Target, a DUF504 domain-containing protein from the DPANN group (possibly a single domain of it): MISIKDLLSRIRWDKNLNSEDYALYYFDRISKTLKKIRCSDIERVEGNFIIIKQQGKEISIPLHRIRRVEEEGVIVWQR

Starting nanobody (VHH), numbered sequentially along the chain: QVQLQESGGGLVQPGGSLRLSCAASGTTFENNVVGWYRQAPGKERELVASIFSDGVLSYAESVEGRFTISRDNVKNTLYLQMNSLKPEDTAMYYCRDYVYKSWGQGTQVTVSS

Modelled complex:
Amino acid sequence: MISIKDLLSRIRWDKNLNSEDYALYYFDRISKTLKKIRCSDIERVEGNFIIIKQQGKEISIPLHRIRRVEEEGVIVWQR
Amino acid sequence: QVQLQESGGGLVQPGGSLRLSCAASGTTFENNVVGWYRQAPGKERELVASIFSDGVLSYAESVEGRFTISRDNVKNTLYLQMNSLKPEDTAMYYCRDYVYKSWGQGTQVTVSS
Repeated sequence: MISIKDLLSRIRWDKNLNSEDYALYYFDRISKTLKKIRCSDIERVEGNFIIIKQQGKEISIPLHRIRRVEEEGVIVWQR
Repeated sequence: QVQLQESGGGLVQPGGSLRLSCAASGTTFENNVVGWYRQAPGKERELVASIFSDGVLSYAESVEGRFTISRDNVKNTLYLQMNSLKPEDTAMYYCRDYVYKSWGQGTQVTVSS
């Protein structure tokens, strides 16, 4: 199974793929639920974190918390 | 217009094997991201296996070690070799070309004794 880091790199840079079509789900320990982010909202990847911007604030999410990736609602990666 | 046609489905006993094929027209599978998906009754469609633009393969954990995705660029055909089939593999199987976001019509795989 492809690593999440490699998958996100392909989603962001492969000409065949459009980041607007992808969502990722990470586990939020507070709510004990999966939270959804659109891959097009990723500003950058730094080391083992993705950086997103919400309401003018940067939020970092560790890659190891990502549990699932969907393409137009279809699961394409999960652990 | 891109057209994808799946074939090779059928009824098979648990532990059996099937080979699915997907013939394409209007696109060239070579260098495209392509994949196999499945949808069981009452469940969401899910990715089974994919080939990325650089030839790297990826499999869902539920099928890794049992299924093999491959591509024949001369025939412009995508394959899924399915071994050690289980009742849980029962589904309609679809191929997809990610460049054109195209789906085939599907081929039914039924694993039942």

The site combined charged and hydrophobic surfaces. The nanobody's CDR2 lay against the target's Ile2, helical Arg10 and loop residue Asp14. CDR1 and CDR3 met the target's Asn16 and Leu17, and CDR3 also reached its acidic Asp21, Glu71 and Glu72. The framework covered a target strand formed by Val74, Ile75 and Val76. All structures and binding outcomes here were computed, not measured.

The first candidate, V33S in CDR1, came out behind the starting design in the prediction. Val33 had packed against the target's Leu17 and made a backbone hydrogen bond to its Asn16. Serine is smaller and more polar, and may have supported that contact less well in this sequence, but the candidate could not be placed reliably on the target.

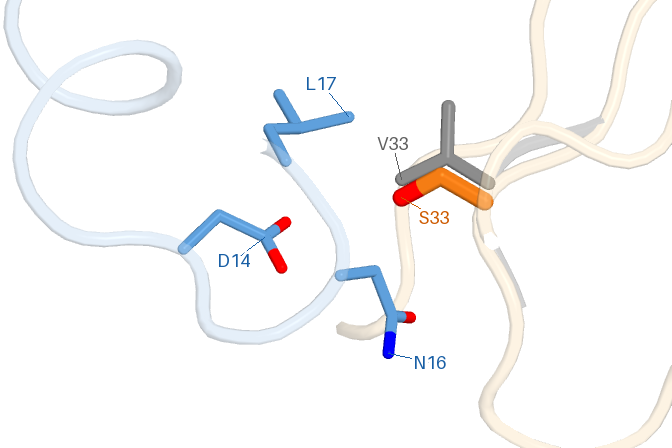
V33S beside the target's Asp14, Asn16 and Leu17, with the old side chain gray, the new one orange and target residues blue. The close-ups each come from a single predicted structure, whose polar contacts are dashed; only those that persist from model to model count as bonds in the text.

R96E in CDR3 scored below the starting design. Arg96 had formed salt bridges with the target's Glu71 and Glu72. Glutamate reversed the charge facing this acidic patch, so repulsion was a likely reason that no convincing complex emerged.

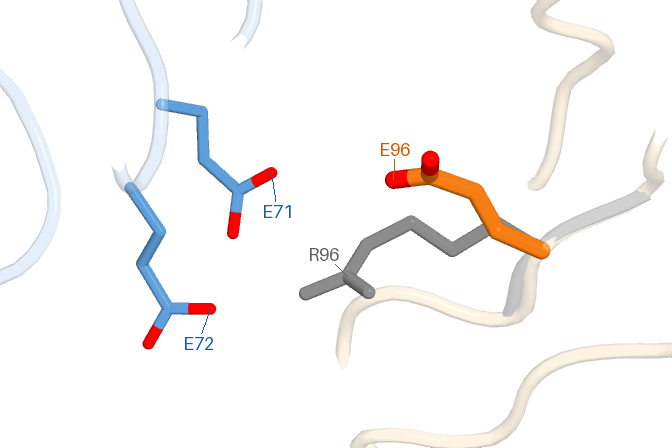
R96E overlaid on the earlier pose, with the target's Glu71 and Glu72.

With N32L/V33T, the nanobody came out behind in the prediction. In CDR1, Asn32 had only grazed the target's Asn16, while Val33 rested on its Leu17. Threonine keeps valine's branched shape but trades a methyl for a hydroxyl, and leucine removes a polar amide. The binding mode was uncertain, and neither replacement could be blamed alone.

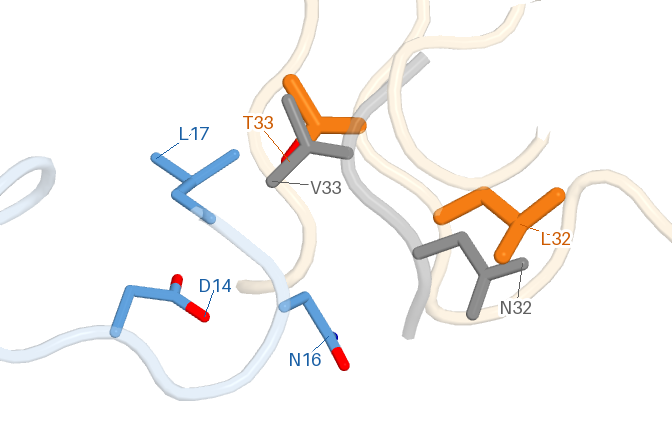
N32L/V33T near the target's Asp14, Asn16 and Leu17.

V99H in CDR3 scored about level with the starting design. Val99 had packed against the target's Asn16, whereas histidine only brushed it. That contact therefore seemed to contribute little, and valine was kept.

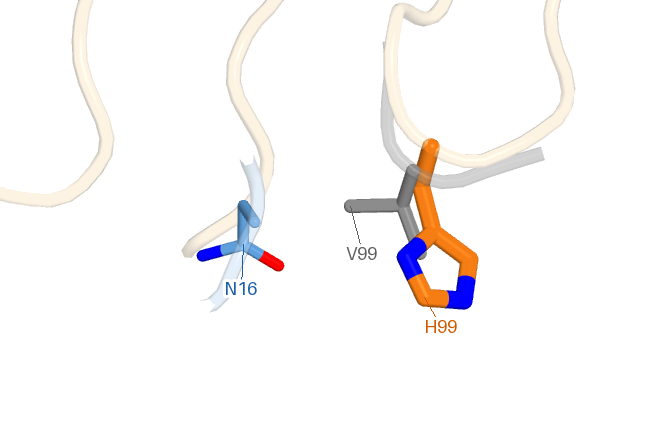
V99H beside the target's Asn16.

The pair V33T/L57A scored below the starting design. It again put a hydroxyl near the target's Leu17, and it shortened CDR2's Leu57, which had no lasting contact with the target. Leu57 might have supported the nanobody's own structure, but without a dependable pose the two effects could not be separated.

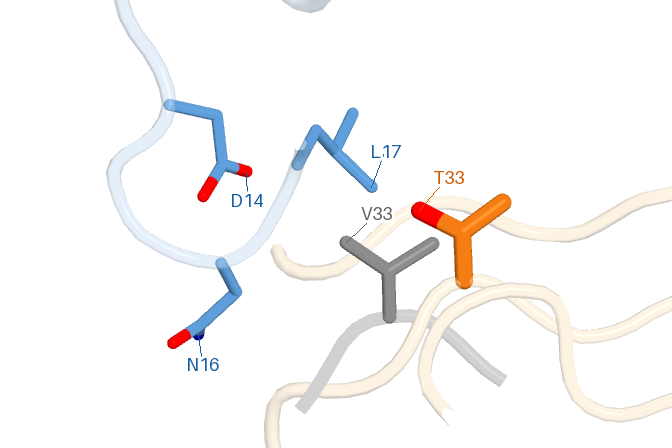
V33T, from V33T/L57A, with the target's Asp14, Asn16 and Leu17.

F52L in CDR2 came out behind in the prediction. The Phe52 ring had packed against the target's Ile2, Leu7 and Arg10. Leucine is also hydrophobic, but lacks the broad, flat face that can lie along an arginine side chain. The model found no clear placement, suggesting that hydrophobicity alone was not enough.

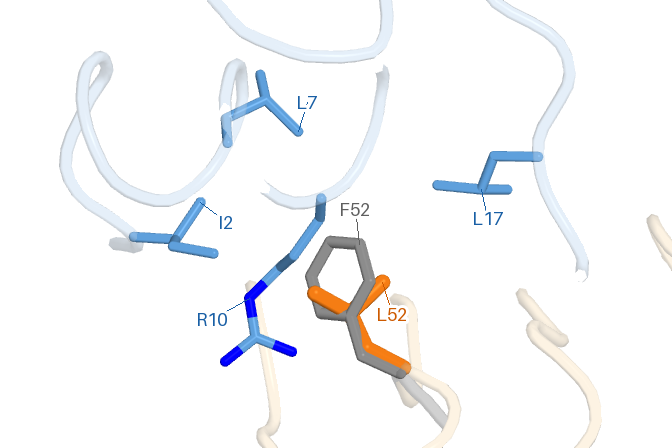
F52L superimposed on the earlier pose, among the target's Ile2, Leu7, Arg10 and Leu17.

S58N/K101Y also scored below the starting design. Ser58 in CDR2 had sat against the target's Ile2, and Lys101 in CDR3 had formed salt bridges with its Asp21 and Glu72. Tyrosine cannot supply that positive charge, and asparagine needs more room than serine. Either could have contributed to the unresolved pose.

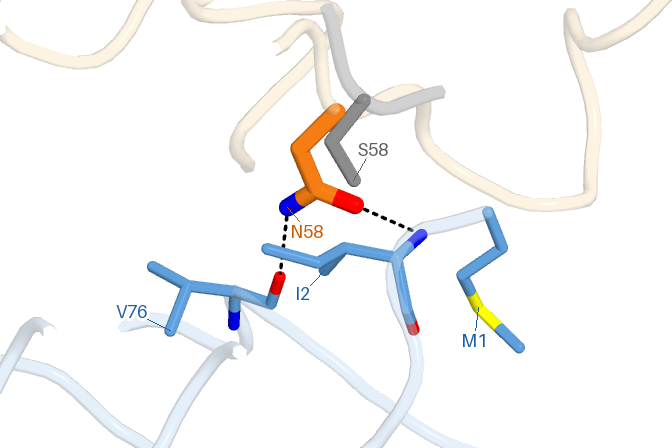
S58N, from S58N/K101Y, with the target's Met1, Ile2 and Val76.

The CDR2 candidate S53E/V56S came out behind in the prediction. Ser53 had hydrogen-bonded to the target's Asp14 and Asn16, and Val56 had packed on its Arg10. The replacements brought a longer, acidic side chain toward Asp14 and removed nonpolar surface beside Arg10. Both were plausible costs, though no trustworthy complex was available to distinguish them.

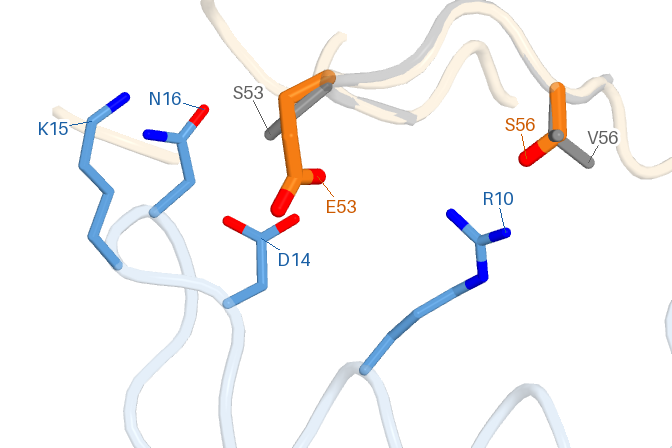
S53E/V56S laid onto the earlier pose, with the target's Arg10, Asp14, Lys15 and Asn16.

F52S scored below the starting design and left the nanobody's position in doubt. Serine offered almost none of the surface with which Phe52 had covered the target's Ile2, Leu7 and Arg10. Together with the leucine result, this pointed to a need for the ring.

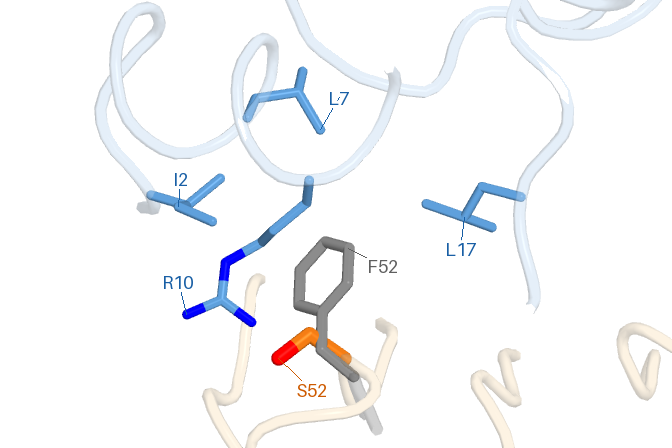
F52S overlaid on the earlier pose, with the target's Ile2, Leu7, Arg10 and Leu17.

For S53R, the prediction again put the candidate behind. Arginine might in principle pair with the target's Asp14, to which Ser53 had hydrogen-bonded, but no reliable arrangement appeared. Since long side chains of both charges had now fared poorly here, limited room seemed a likelier explanation than charge.

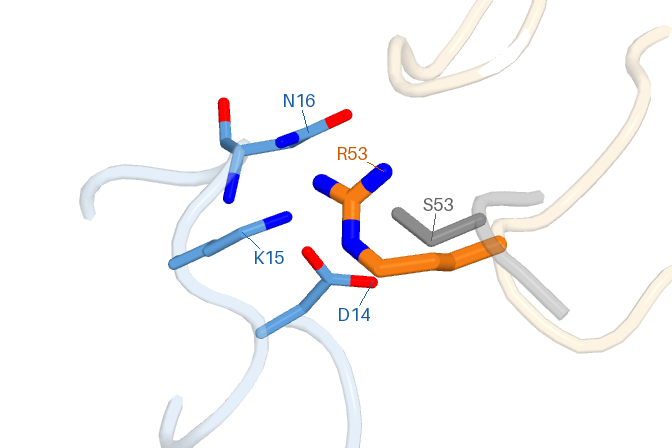
S53R placed on the earlier pose, beside the target's Asp14, Lys15 and Asn16.

N32R/Y98F came out ahead in the prediction and became the best design so far. Arg32 skimmed the target's Asn16 as asparagine had, and Phe98 in CDR3 packed on its Leu17 as tyrosine had. The differences lay elsewhere: framework Glu44 now packed against the target's Ile75, and Arg45 formed a backbone-to-backbone hydrogen bond with it, while Ser53 lost its bond to the target's Asn16. The nanobody appeared to have settled closer to the strand, though this candidate could not show which replacement was responsible.

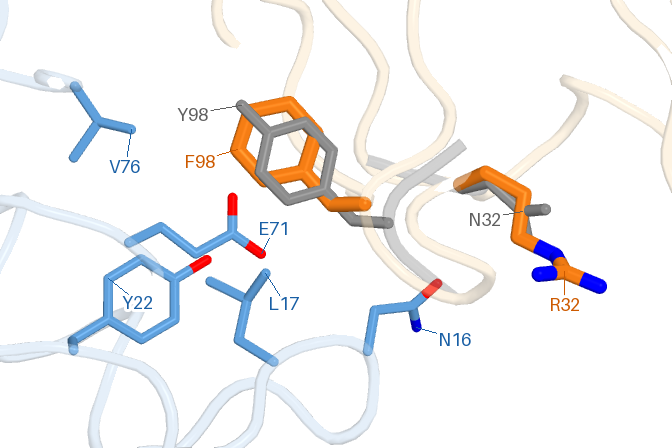
N32R/Y98F with the target's Asn16, Leu17, Tyr22, Glu71 and Val76.

Added to that design, S53Y scored far below it. Ser53 had still been hydrogen-bonded to the target's Asp14. Tyrosine carries a hydroxyl too, but at the end of a bulky ring, and the loss of a credible pose again suggested crowding against this target loop.

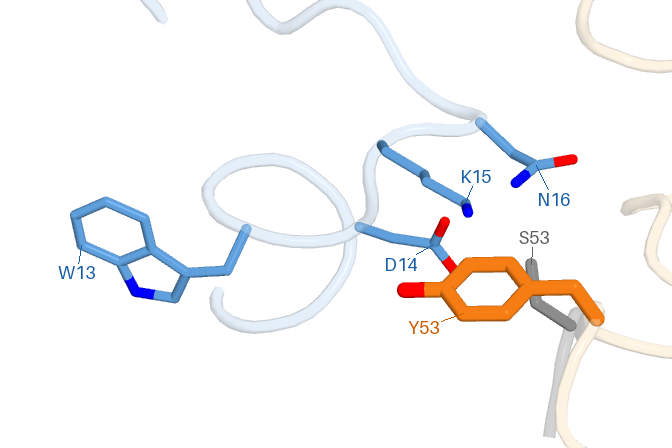
S53Y superimposed on the earlier pose, with the target's Trp13, Asp14, Lys15 and Asn16.

V33S, this time on top of N32R/Y98F, came out ahead in the prediction and was carried forward. Val33 had packed against the target's Asn16 and Leu17, whereas serine made no persistent contact. Glu44 gained a salt bridge to the target's Arg68, while Ser53 let go of the target's Asp14 and Val56 of its Arg10. A smaller residue may have suited the shifted seating. The same replacement had scored below the starting design, so its effect evidently depended on the surrounding sequence.

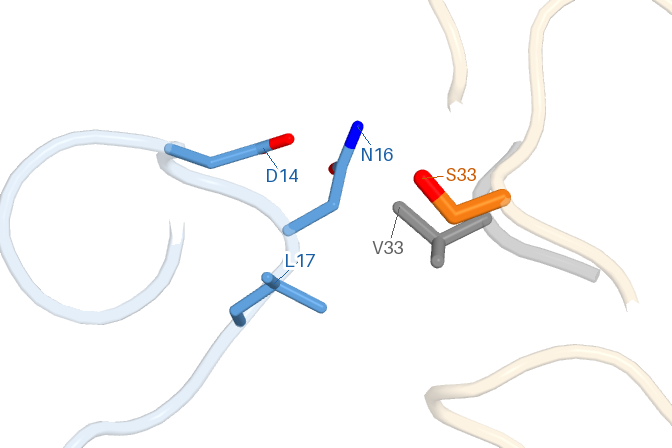
V33S in the N32R/Y98F background, with the target's Asp14, Asn16 and Leu17.

Y59N in CDR2 scored above the best design so far and took its place. Both tyrosine and asparagine made only glancing contact with the target's Met1, so the contacts did not explain the gain.

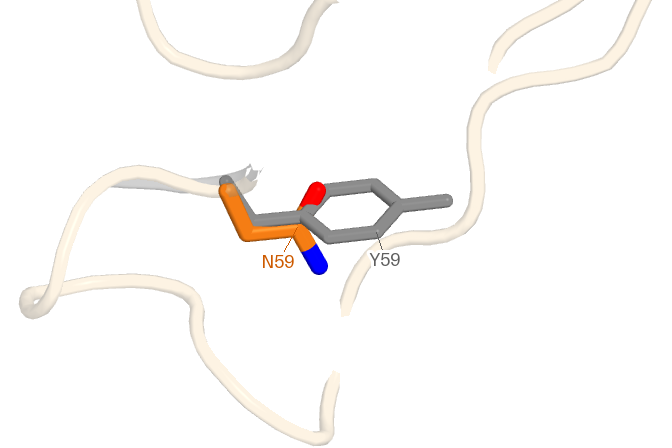
Y59N, with no target residue near enough to be drawn.

The reversion F98Y came out far behind in the prediction. Tyrosine still packed on the target's Leu17, and new hydrogen bonds joined Ser33 to the target's Asn16, through the backbone, and Tyr37 to its Glu71. However, Glu44 and Arg45 lost the contacts with the target's Ile75 that had arrived with N32R/Y98F. This isolated the hydroxyl at position 98 as costly in this background, perhaps because accommodating it shifted the framework against the strand.

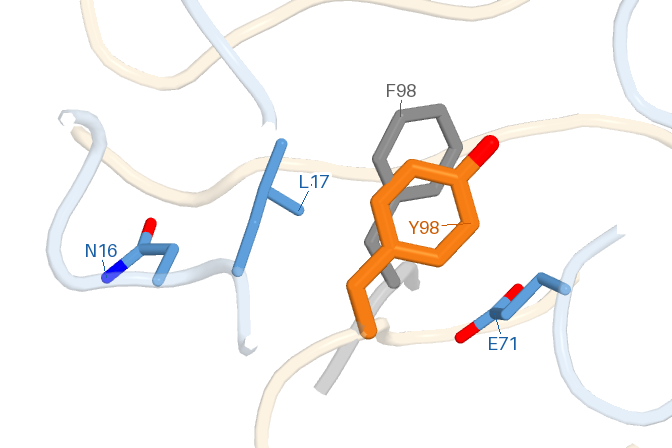
F98Y beside the target's Asn16, Leu17 and Glu71.

F52M/D54Y in CDR2 scored far below the best design so far. Phe52 had packed on the target's Ile2 and Arg10, and Asp54 had formed a salt bridge with that same arginine. Flexible methionine and uncharged tyrosine probably weakened both holds on Arg10, but the complex was too uncertain to apportion the loss.

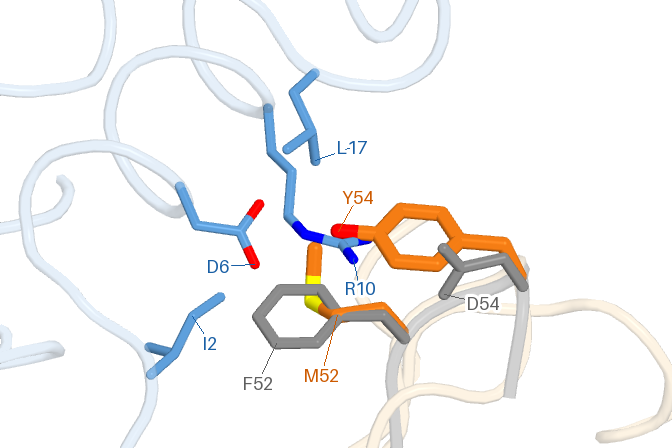
F52M/D54Y laid onto the earlier pose, with the target's Ile2, Asp6, Arg10 and Leu17.

With F52I/D54Y, the nanobody likewise came out far behind in the prediction and had no well-defined pose. Branched isoleucine replaced the flat ring against the target's Ile2 and Arg10, and the acidic partner for Arg10 was again removed. Because D54Y was never tried alone, its share remained unknown.

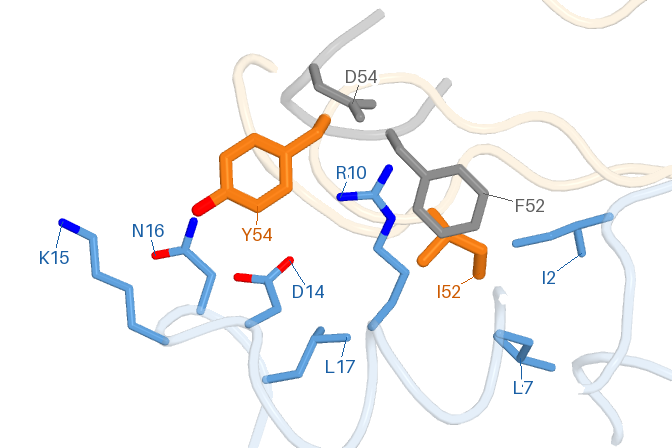
F52I/D54Y with the target's Ile2, Leu7, Arg10, Asp14, Lys15, Asn16 and Leu17.

The best design overall carried N32R/V33S/Y59N/Y98F and scored far above the start, with a moderately confident predicted interface: QVQLQESGGGLVQPGGSLRLSCAASGTTFENRSVGWYRQAPGKERELVASIFSDGVLSNAESVEGRFTISRDNVKNTLYLQMNSLKPEDTAMYYCRDFVYKSWGQGTQVTVSS

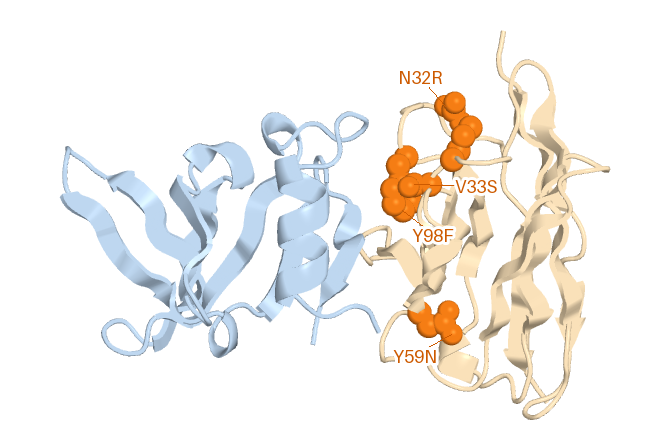
The final complex, with the target pale blue, the nanobody pale orange and side chains that differ from the start as orange spheres.

The predictions favored an aromatic ring at nanobody position 52, against the target's Ile2 and Arg10, and phenylalanine over tyrosine at 98, against its Leu17. They favored a positive charge at 96, facing the target's Glu71. Asp54 paired with the target's Arg10 and Lys101 with its Asp21 and Glu71, so those charges looked worth keeping, although each was replaced only in combination.

The framework also carried much of the modelled interface. Tyr37 and residues 44 to 47 packed along the target's Val74, Ile75 and Val76, with Arg45 and Leu47 bonded backbone to backbone with Ile75. Glu46 hydrogen-bonded to the target's Gln78, while Ser58, Glu61 and Glu64 held its N-terminus. Glu44 ended close to the target's like-charged Glu70, a possible weakness that went untested.

The predictions argued against large side chains at 53, nonaromatic ones at 52, an acid at 96 and a ring hydroxyl at 98. They favored asparagine at 59 for unclear reasons, and serine at 33 only once Arg32 and Phe98 were in place.